A binder for this site on the YkuS family protein from Microbulbifer faces a mixed chemical problem. A helix bearing both acidic and basic side chains lies beside strands rich in aromatic and aliphatic ones, so the binder must cover greasy surface while accommodating the charges around it. All structures and outcomes here are computed predictions, and none comes from a binding experiment.

Target sequence: MKKSILLAILLICTSFHVHAKTPIEEHITAFISEFSSNNIKGTASRFFTESPHFIFGPHILTPKNSKQVEKILSEIHDALAEKGYMNSEIVSFETHFQNGNMSVTTILLKRYTSEGLLLDHQCSTYTLAETTEGWKILSWLPSEVKDNTRCFASES

Starting design, a helical minibinder of 91 residues: SVRRELRRLSSELIRAMQRFQRTDDPDERRELRREMRDIISRMYELARRARSSDPDIRAFYRIISRLYERFENNEYGEDAIIRLFIFYILL

A model of the two together, with the target as the first chain:
């Protein structure tokens, strides 16, 4: 095999290993993927507790069960679809802490149309707990994107 | 801006709806119904005016129109609250 082909294979392999995800990052990525493909039936119970807290500014919406979580996710997707939404890209993860069976993780998300047009950015902070059925989201807090590139202000 | 005003009105409406669900005082409920109808009417008029010049408001105008219709029919239940929260976070 020629040296150029061997080098190309090596570069491809190293690229695939640079961004290994933690179990928390894998869980959130899977949720975003199922949400964006409008594959929401059954998604609520796999990724959320039965009664998570949805924190929207000063307001908290507390779904009563997984069926209500599913309804909320479906309506959010439908509202985004009115804007031409097709898929999301997770730009970054930041795990603020993880101890025992709890985690707090923030993602920076870009949302796109089917034509690849950037619609917006979204920051989302998740509180997660590990249960006997795996990791579950306890709360979701969407927040403003700072300067289009980060979820938190730079410290002075 | 129109978006900031819509977001502010949405927050006020959410607060009024949550209070409406928690009170049994018929006088307070009547006053809250009047307040909620006033707020949604202001939101509807703002969205109606802005939809021609703001594509995001145009995309959400149908959501506001349906919410307005539900309030005109005295439908202040859980489904209306859910739609209002979704409108608030996506605007």
């Amino acid at each position: 095999m020629k040296k150029s082909i061997l080098l190309a294979i090596l570069l491809i392999c190293t690229s695939f290993h640079v961004h290994a995800k933690t179990p928390i990052e894998e869980h959130i990525t899977a949720f975003i993927s199922e949400f964006s493909s409008n594959n929401i039936k059954g998604t609520a119970s796999r990724f959320f507790t039965e009664s998570p807290h949805f924190i929207f500014g000063p307001h908290i919406l507390t779904p009563k069960n997984s069926k209500q979580v599913e309804k909320i996710l479906s309506e959010i997707h439908d509202a985004l679809a009115e804007k031409g939404y097709m898929n999301s890209e997770i730009v970054s993860f930041e795990t603020h802490f993880q101890n025992g069976n709890m985690s707090v993780t923030t993602i920076l998300l870009k949302r796109y149309t089917s034509e690849g047009l950037l619609l917006d950015h979204q920051c989302s902070t998740y509180t997660l707990a590990e249960t006997t059925e795996g990791w579950k989201i306890l709360s979701w807090l969407p927040s403003e994107v700072k300067d289009n590139t980060r979820c938190f202000a730079s410290e002075s | 801006s129109v978006r900031r005003e819509l977001r502010r009105l949405s927050s006020e409406l959410i607060r009024a709806m949550q209070r409406f669900q928690r009170t049994d005082d018929p006088d307070e409920r009547r006053e809250l119904r009047r307040e909620m109808r006033d707020i949604i009417s202001r939101m509807y008029e703002l969205a109606r005016r802005a939809r021609s010049s703001d594509p995001d408001i145009r995309a959400f105008y149908r959501i506001i129109s349906r919410l307005y219709e539900r309030f005109e029919n005295n439908e202040y239940g859980e489904d209306a609250i859910i739609r209002l929260f979704i409108f608030y976070i996506l605007l």

The binder's fourth helix supplies most of the initial contacts, with help from the first and third. Each variant is made from the best design so far, called the working design, and compared with it. Edits always refer to binder residues.

Q: If I introduce Y88L, does predicted binding go down?

A: Yes, it drops sharply. Tyr88, on the binder's fourth helix, rests against the target's Phe56. With leucine there, the binder cannot be placed reliably, so there are no new contacts to read. Leucine is greasy but lacks a flat ring, which suggests that hydrophobicity alone is insufficient here.

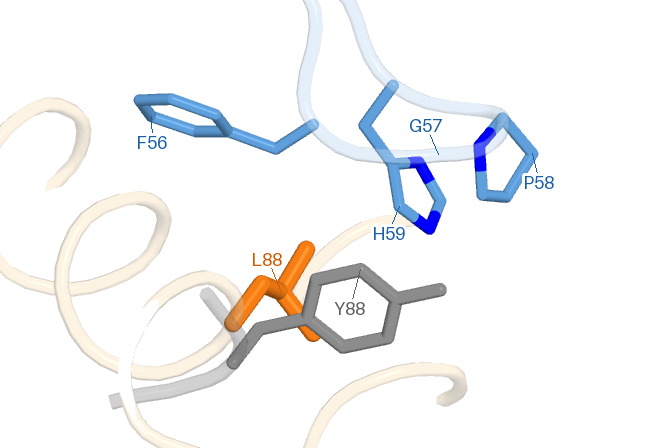
Y88L near target Phe56, Gly57, Pro58 and His59, with the old side chain gray, the new one orange and target residues blue. Each close-up shows one of several predicted models, with close polar atoms joined by dashes; the text counts only contacts that most of the models share.

Q: Is predicted binding preserved, improved or reduced following I89Y+L90V?

A: Greatly improved. On the fourth helix, Ile89 touches the target's Phe56, Ile76 and Trp140. Tyrosine keeps these, reaches Gln122 and Pro142, and hydrogen bonds to Arg111 and Gln122. Val90 retains leucine's contacts with target Ala79 and Leu80 and adds a backbone hydrogen bond to Lys83. A ring with a polar tip seems well suited to a greasy pocket with a polar edge, though the edits share the credit. Both enter the working design.

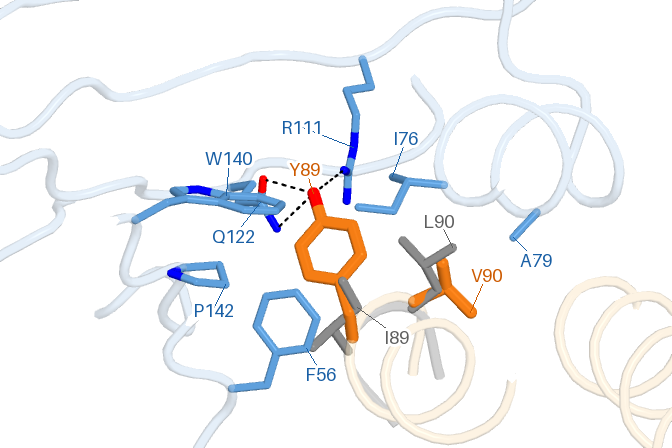
I89Y+L90V among target Phe56, Ile76, Ala79, Arg111, Gln122, Trp140 and Pro142.

Q: Is the target expected to be bound less tightly after I63T+E78F?

A: Yes, much less tightly. Ile63, on the third helix, meets target Ala79 and Glu82, whereas threonine finds no lasting partner. On the fourth helix, Glu78 forms a salt bridge with target Lys64 and a hydrogen bond with Gln68. Phenylalanine trades those for nonpolar contact with Leu61, Gln68 and Ile72. The binder shifts, and its Arg62 loses a salt bridge to Glu82. Either edit could be responsible.

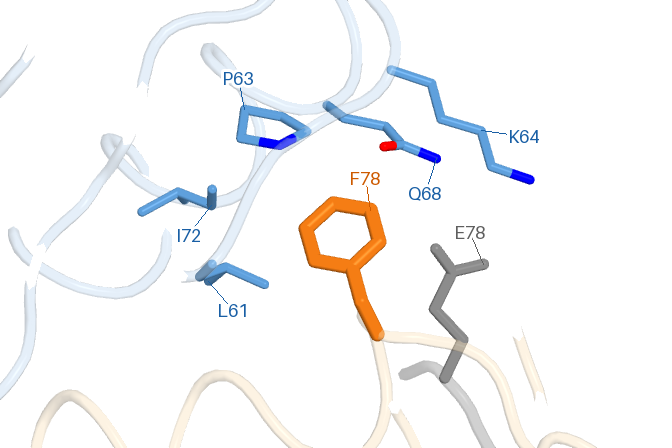
E78F beside target Leu61, Pro63, Lys64, Gln68 and Ile72.

Q: Where does F85E+Y89F stand relative to the working design in predicted binding?

A: Behind it. Phe85, on the fourth helix, covers target Phe56, His59, Ile60 and Leu61. Glutamate keeps only His59 and Leu61 and brings a charge to a largely greasy patch. Phe89 preserves tyrosine's packing but, lacking the hydroxyl, loses the hydrogen bonds to target Arg111 and Gln122. Both losses plausibly matter.

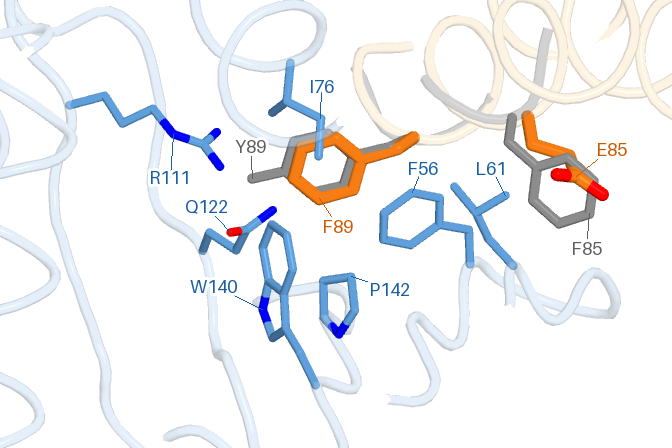
F85E+Y89F with target Phe56, Leu61, Ile76, Arg111, Gln122, Trp140 and Pro142.

Q: Would R62K+F85A tighten or loosen the modelled grip on the target?

A: Loosen it considerably. Arg62, on the third helix, holds target Glu82 through a salt bridge and a hydrogen bond to its backbone. Lysine has the same charge yet hardly reaches it. Ala85 keeps only Leu61 from the target patch that phenylalanine covers. Two separate parts of the interface thin out together, so neither edit can be singled out.

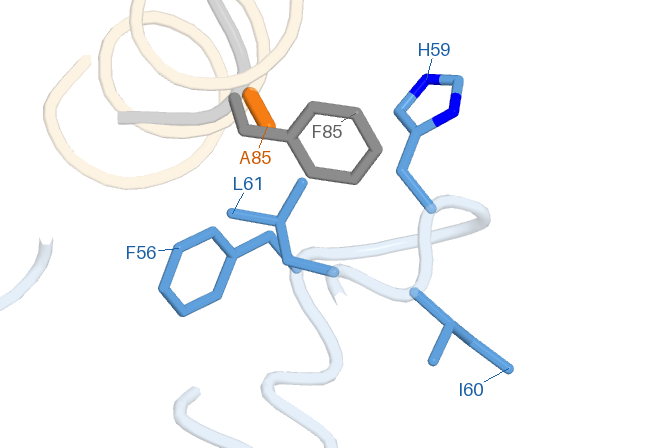
F85A facing target Phe56, His59, Ile60 and Leu61.

Q: Would I63W likely compromise the binder's predicted hold?

A: Yes, severely. The binder's Ile63 lies against Ala79 and Glu82 on the target helix, and with tryptophan no dependable bound arrangement emerges. The large indole may not fit between the helices, although that is an inference.

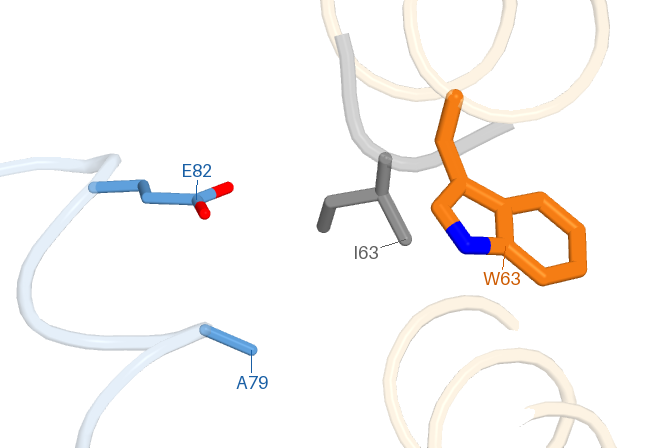
I63W next to target Ala79 and Glu82.

Q: If I introduce E78H+Y89D, does computed binding go down?

A: Yes, it falls steeply, and the binder's placement becomes uncertain. Histidine removes the negative charge that pairs with target Lys64. Aspartate replaces the ring lying among target Phe56, Ile76 and Trp140 with a short, charged group that is probably costly to bury. Their separate effects are unknown.

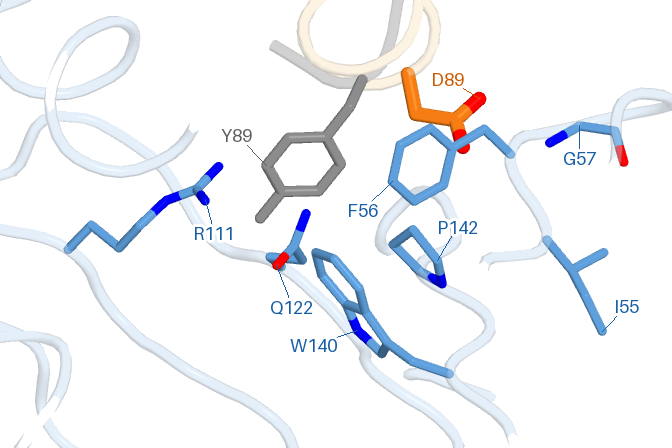
Y89D, laid onto the earlier design's pose, with target Ile55, Phe56, Gly57, Arg111, Gln122, Trp140 and Pro142.

Q: Is modelled binding preserved, improved or reduced following I86V?

A: Improved. Valine, on the fourth helix, touches the same target residues as isoleucine, Glu75 and Ile76. Elsewhere, binder Gln18 gains a hydrogen bond to the backbone of target Ile60, while binder Glu78 and Asp79 settle against target Lys64 and Lys71. Removing a methyl group may let the helices seat better. The working design takes Val86.

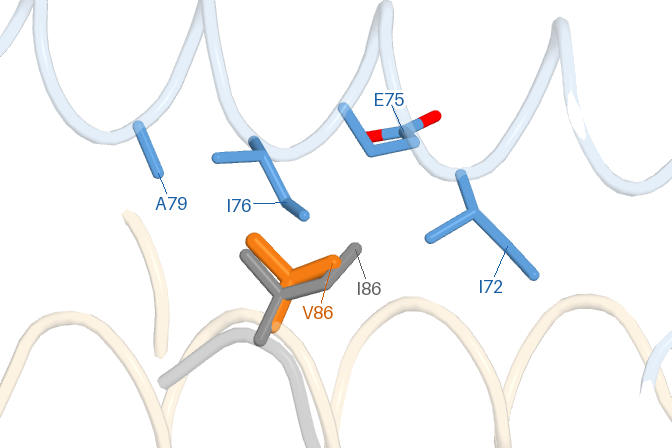
I86V beside target Ile72, Glu75, Ile76 and Ala79.

Q: Is the target predicted to be bound less tightly after A59V+E78D?

A: No, more tightly. On the third helix, Val59 extends alanine's contact with target Glu82 to Lys83. Asp78 is shorter than glutamate and lies less closely against target Lys64, but keeps both that salt bridge and the hydrogen bond to Gln68. The gain could come from extra packing, a less flexible acid or both. The pair is carried forward.

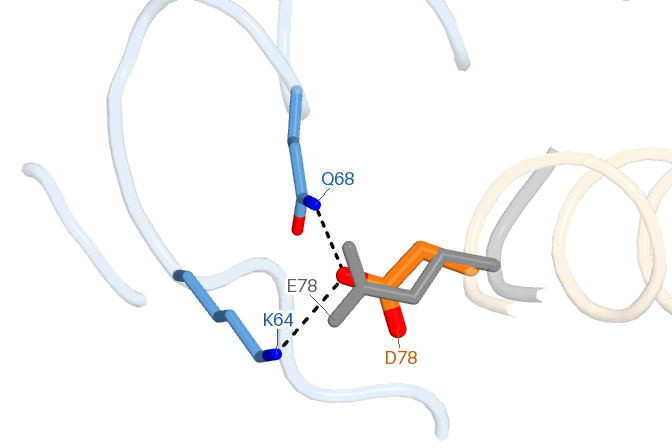
E78D with target Lys64 and Gln68.

Q: Where does I14H stand against the working design in computed binding?

A: Far behind. Ile14, on the first helix, leans on target His59, and the histidine variant yields no trustworthy complex. A polar ring may be a poor replacement for this nonpolar contact, or it may disturb the binder's own helix packing.

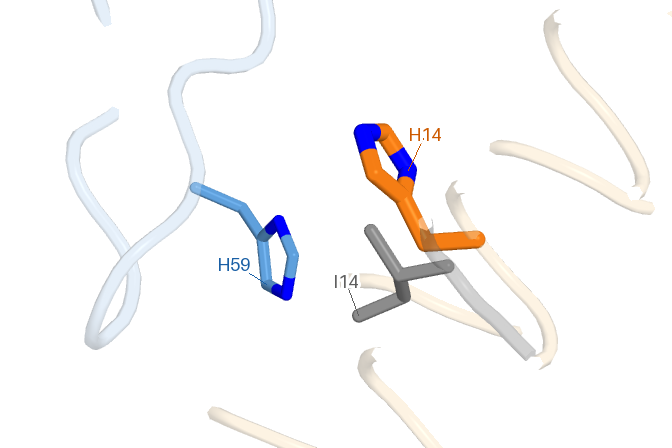
I14H near target His59.

Q: Would D56S tighten or loosen the predicted grip?

A: Neither, likely. Asp56, on the third helix, only grazes target Lys83, and serine makes no persistent contact. The acid apparently contributes little despite the nearby positive charge. The working design keeps Asp56.

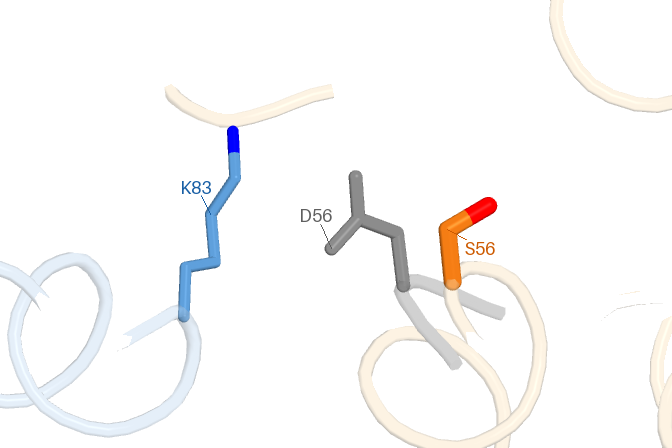
D56S near target Lys83.

Q: Would V59Y+Y88I likely compromise the modelled hold?

A: Yes, badly. Tyr59 touches target Ala79 and Glu82 but gives up valine's contact with Lys83, and binder Arg66 loses its salt bridge to Glu82. Ile88 merely brushes target His59, where tyrosine lies against both Phe56 and His59. That echoes Y88L, though the added bulk at position 59 may also hurt.

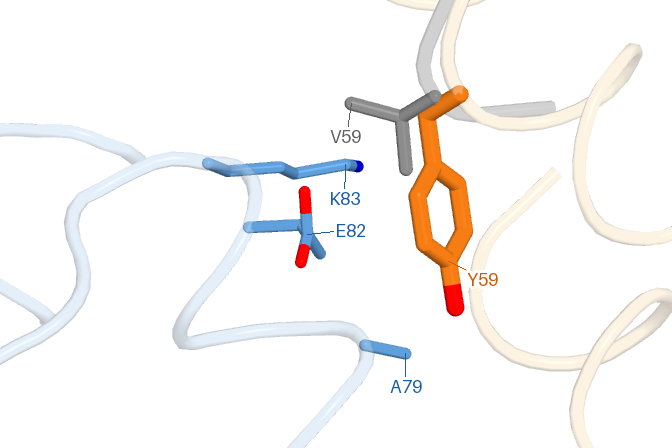
V59Y with target Ala79, Glu82 and Lys83.

Q: If I introduce R15L+F85V, does predicted binding go down?

A: No, it holds about steady. Leu15, on the first helix, touches target His59 as arginine does. Val85 lets go of target Ile60 but keeps Phe56, His59 and Leu61. Binder Asp78 loses its polar links, while binder Arg62 and Ile63 gain contacts with target Glu82. A ring at position 85 thus seems dispensable, at least alongside Leu15. Neither edit is kept.

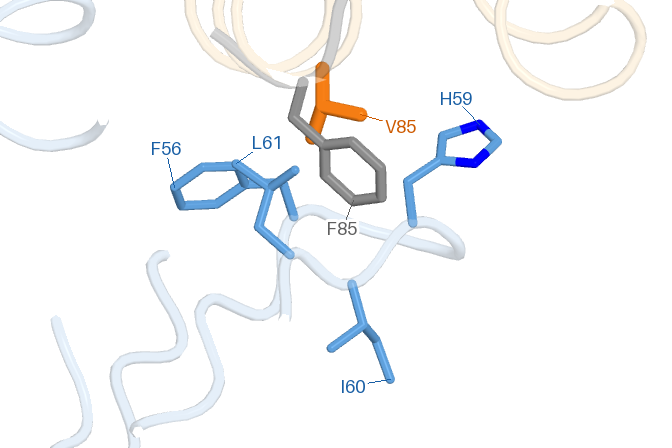
F85V facing target Phe56, His59, Ile60 and Leu61.

Q: Is computed binding preserved, improved or reduced following Q18V?

A: Roughly preserved. Gln18, on the first helix, hydrogen bonds to the backbone of target Ile60. Valine cannot do so and makes no regular contact, which suggests that this bond adds little. Gln18 stays in the working design.

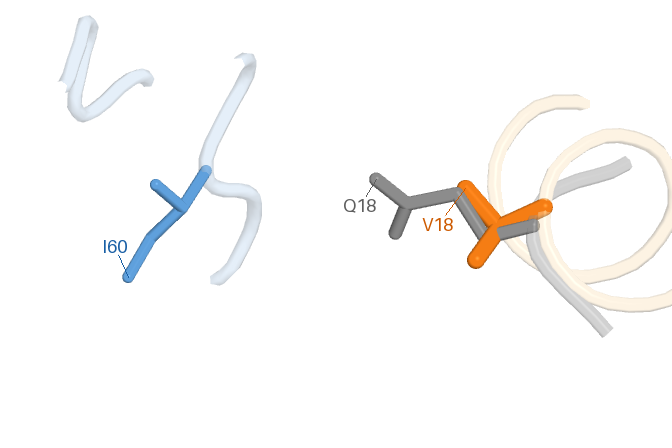
Q18V near target Ile60.

Q: Is the target expected to be bound less tightly after D56E+I63V?

A: Yes, far less tightly. The longer Glu56 gains a salt bridge to target Lys83, but binder Val90 loses its backbone hydrogen bond to that lysine. Val63 gives up isoleucine's by now faint contact with target Ala79. These small changes do not readily explain so large a drop, though every variant that alters Ile63 has fared poorly.

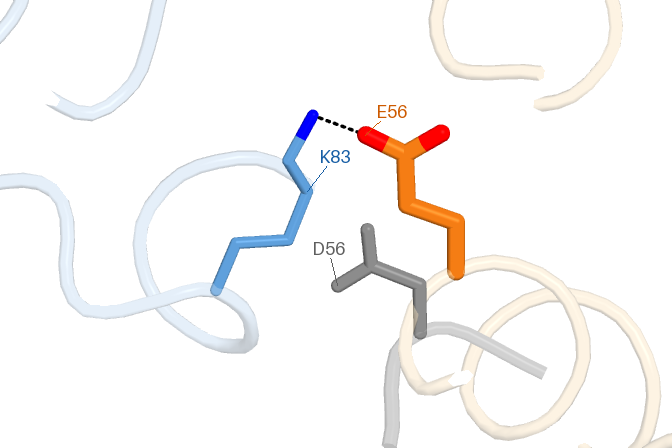
D56E beside target Lys83.

Q: Where does D56N+Y88I stand relative to the working design in modelled binding?

A: Behind it. Asn56 skims target Lys83 just as aspartate does, while Ile88 only glances off target Phe56 and His59. Since serine is tolerated at position 56, the missing tyrosine is the likelier cause.

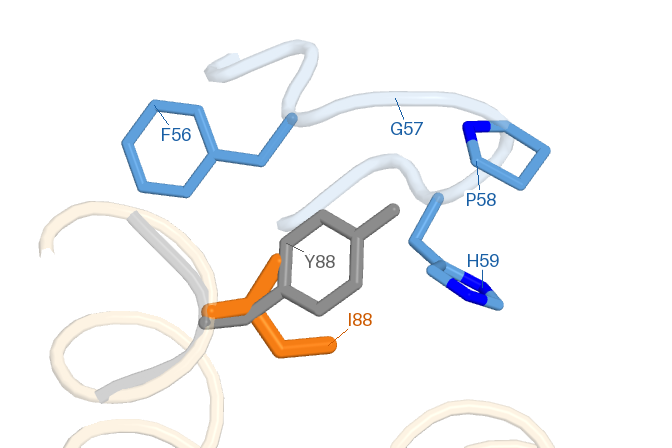
Y88I with target Phe56, Gly57, Pro58 and His59.

Q: Would R83L tighten or loosen the computed grip?

A: Tighten it. The binder's Arg83, on the fourth helix, forms a salt bridge with target Glu75 but also sits near the positive Lys71. Leucine has little contact with Glu75, and binder Arg66 switches from Glu82 to take over that salt bridge. Binder Phe60 and Arg62 gain packing against target Lys83 and Glu82. Relief of crowded positive charge may help, although Arg66 now lies near Lys71 itself. Leu83 is kept.

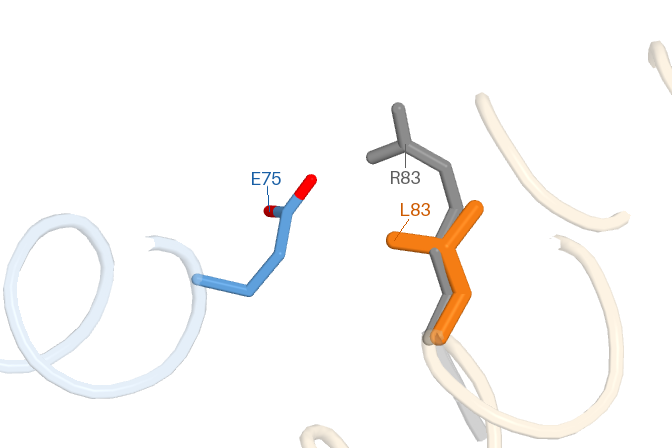
R83L beside target Glu75.

The best design overall carries A59V+E78D+R83L+I86V+I89Y+L90V. It is predicted to bind far better than the start, with a confidently modelled interface.

Final sequence: SVRRELRRLSSELIRAMQRFQRTDDPDERRELRREMRDIISRMYELARRARSSDPDIRVFYRIISRLYERFENNEYGDDAIILLFVFYYVL

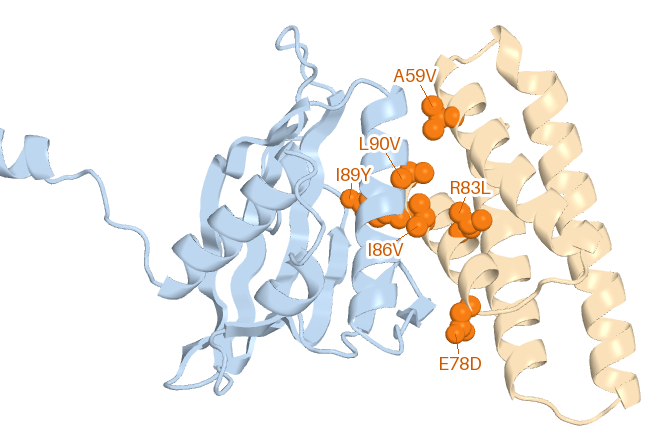
The whole final complex, with the target pale blue, the binder pale orange and side chains that differ from the start as orange spheres.

The predictions favor an interface carried by the binder's fourth helix. They prefer tyrosine at position 89, its ring against target Phe56, Ile76 and Trp140 and its hydroxyl toward Arg111 and Gln122, and tyrosine again at 88, against target Phe56 and His59. Position 85 appears to need a hydrophobic side chain larger than alanine. Compact valine suits 86 and accompanies the gains at 59 and 90.

Around that core, the favored designs keep an acid at binder position 78 for target Lys64 and Gln68, arginine at 62 for target Glu82, and isoleucine at 14 and 63. Leucine is preferred to arginine at 83, while positions 18 and 56 show some tolerance.

The predictions argue against aliphatic replacements for Tyr88, histidine at 14, bulky rings at 59 or 63, and acids at 85 or 89, though several of these appear only in paired edits. An added salt bridge is no guarantee of better predicted binding, and charges are best judged together with their neighbours.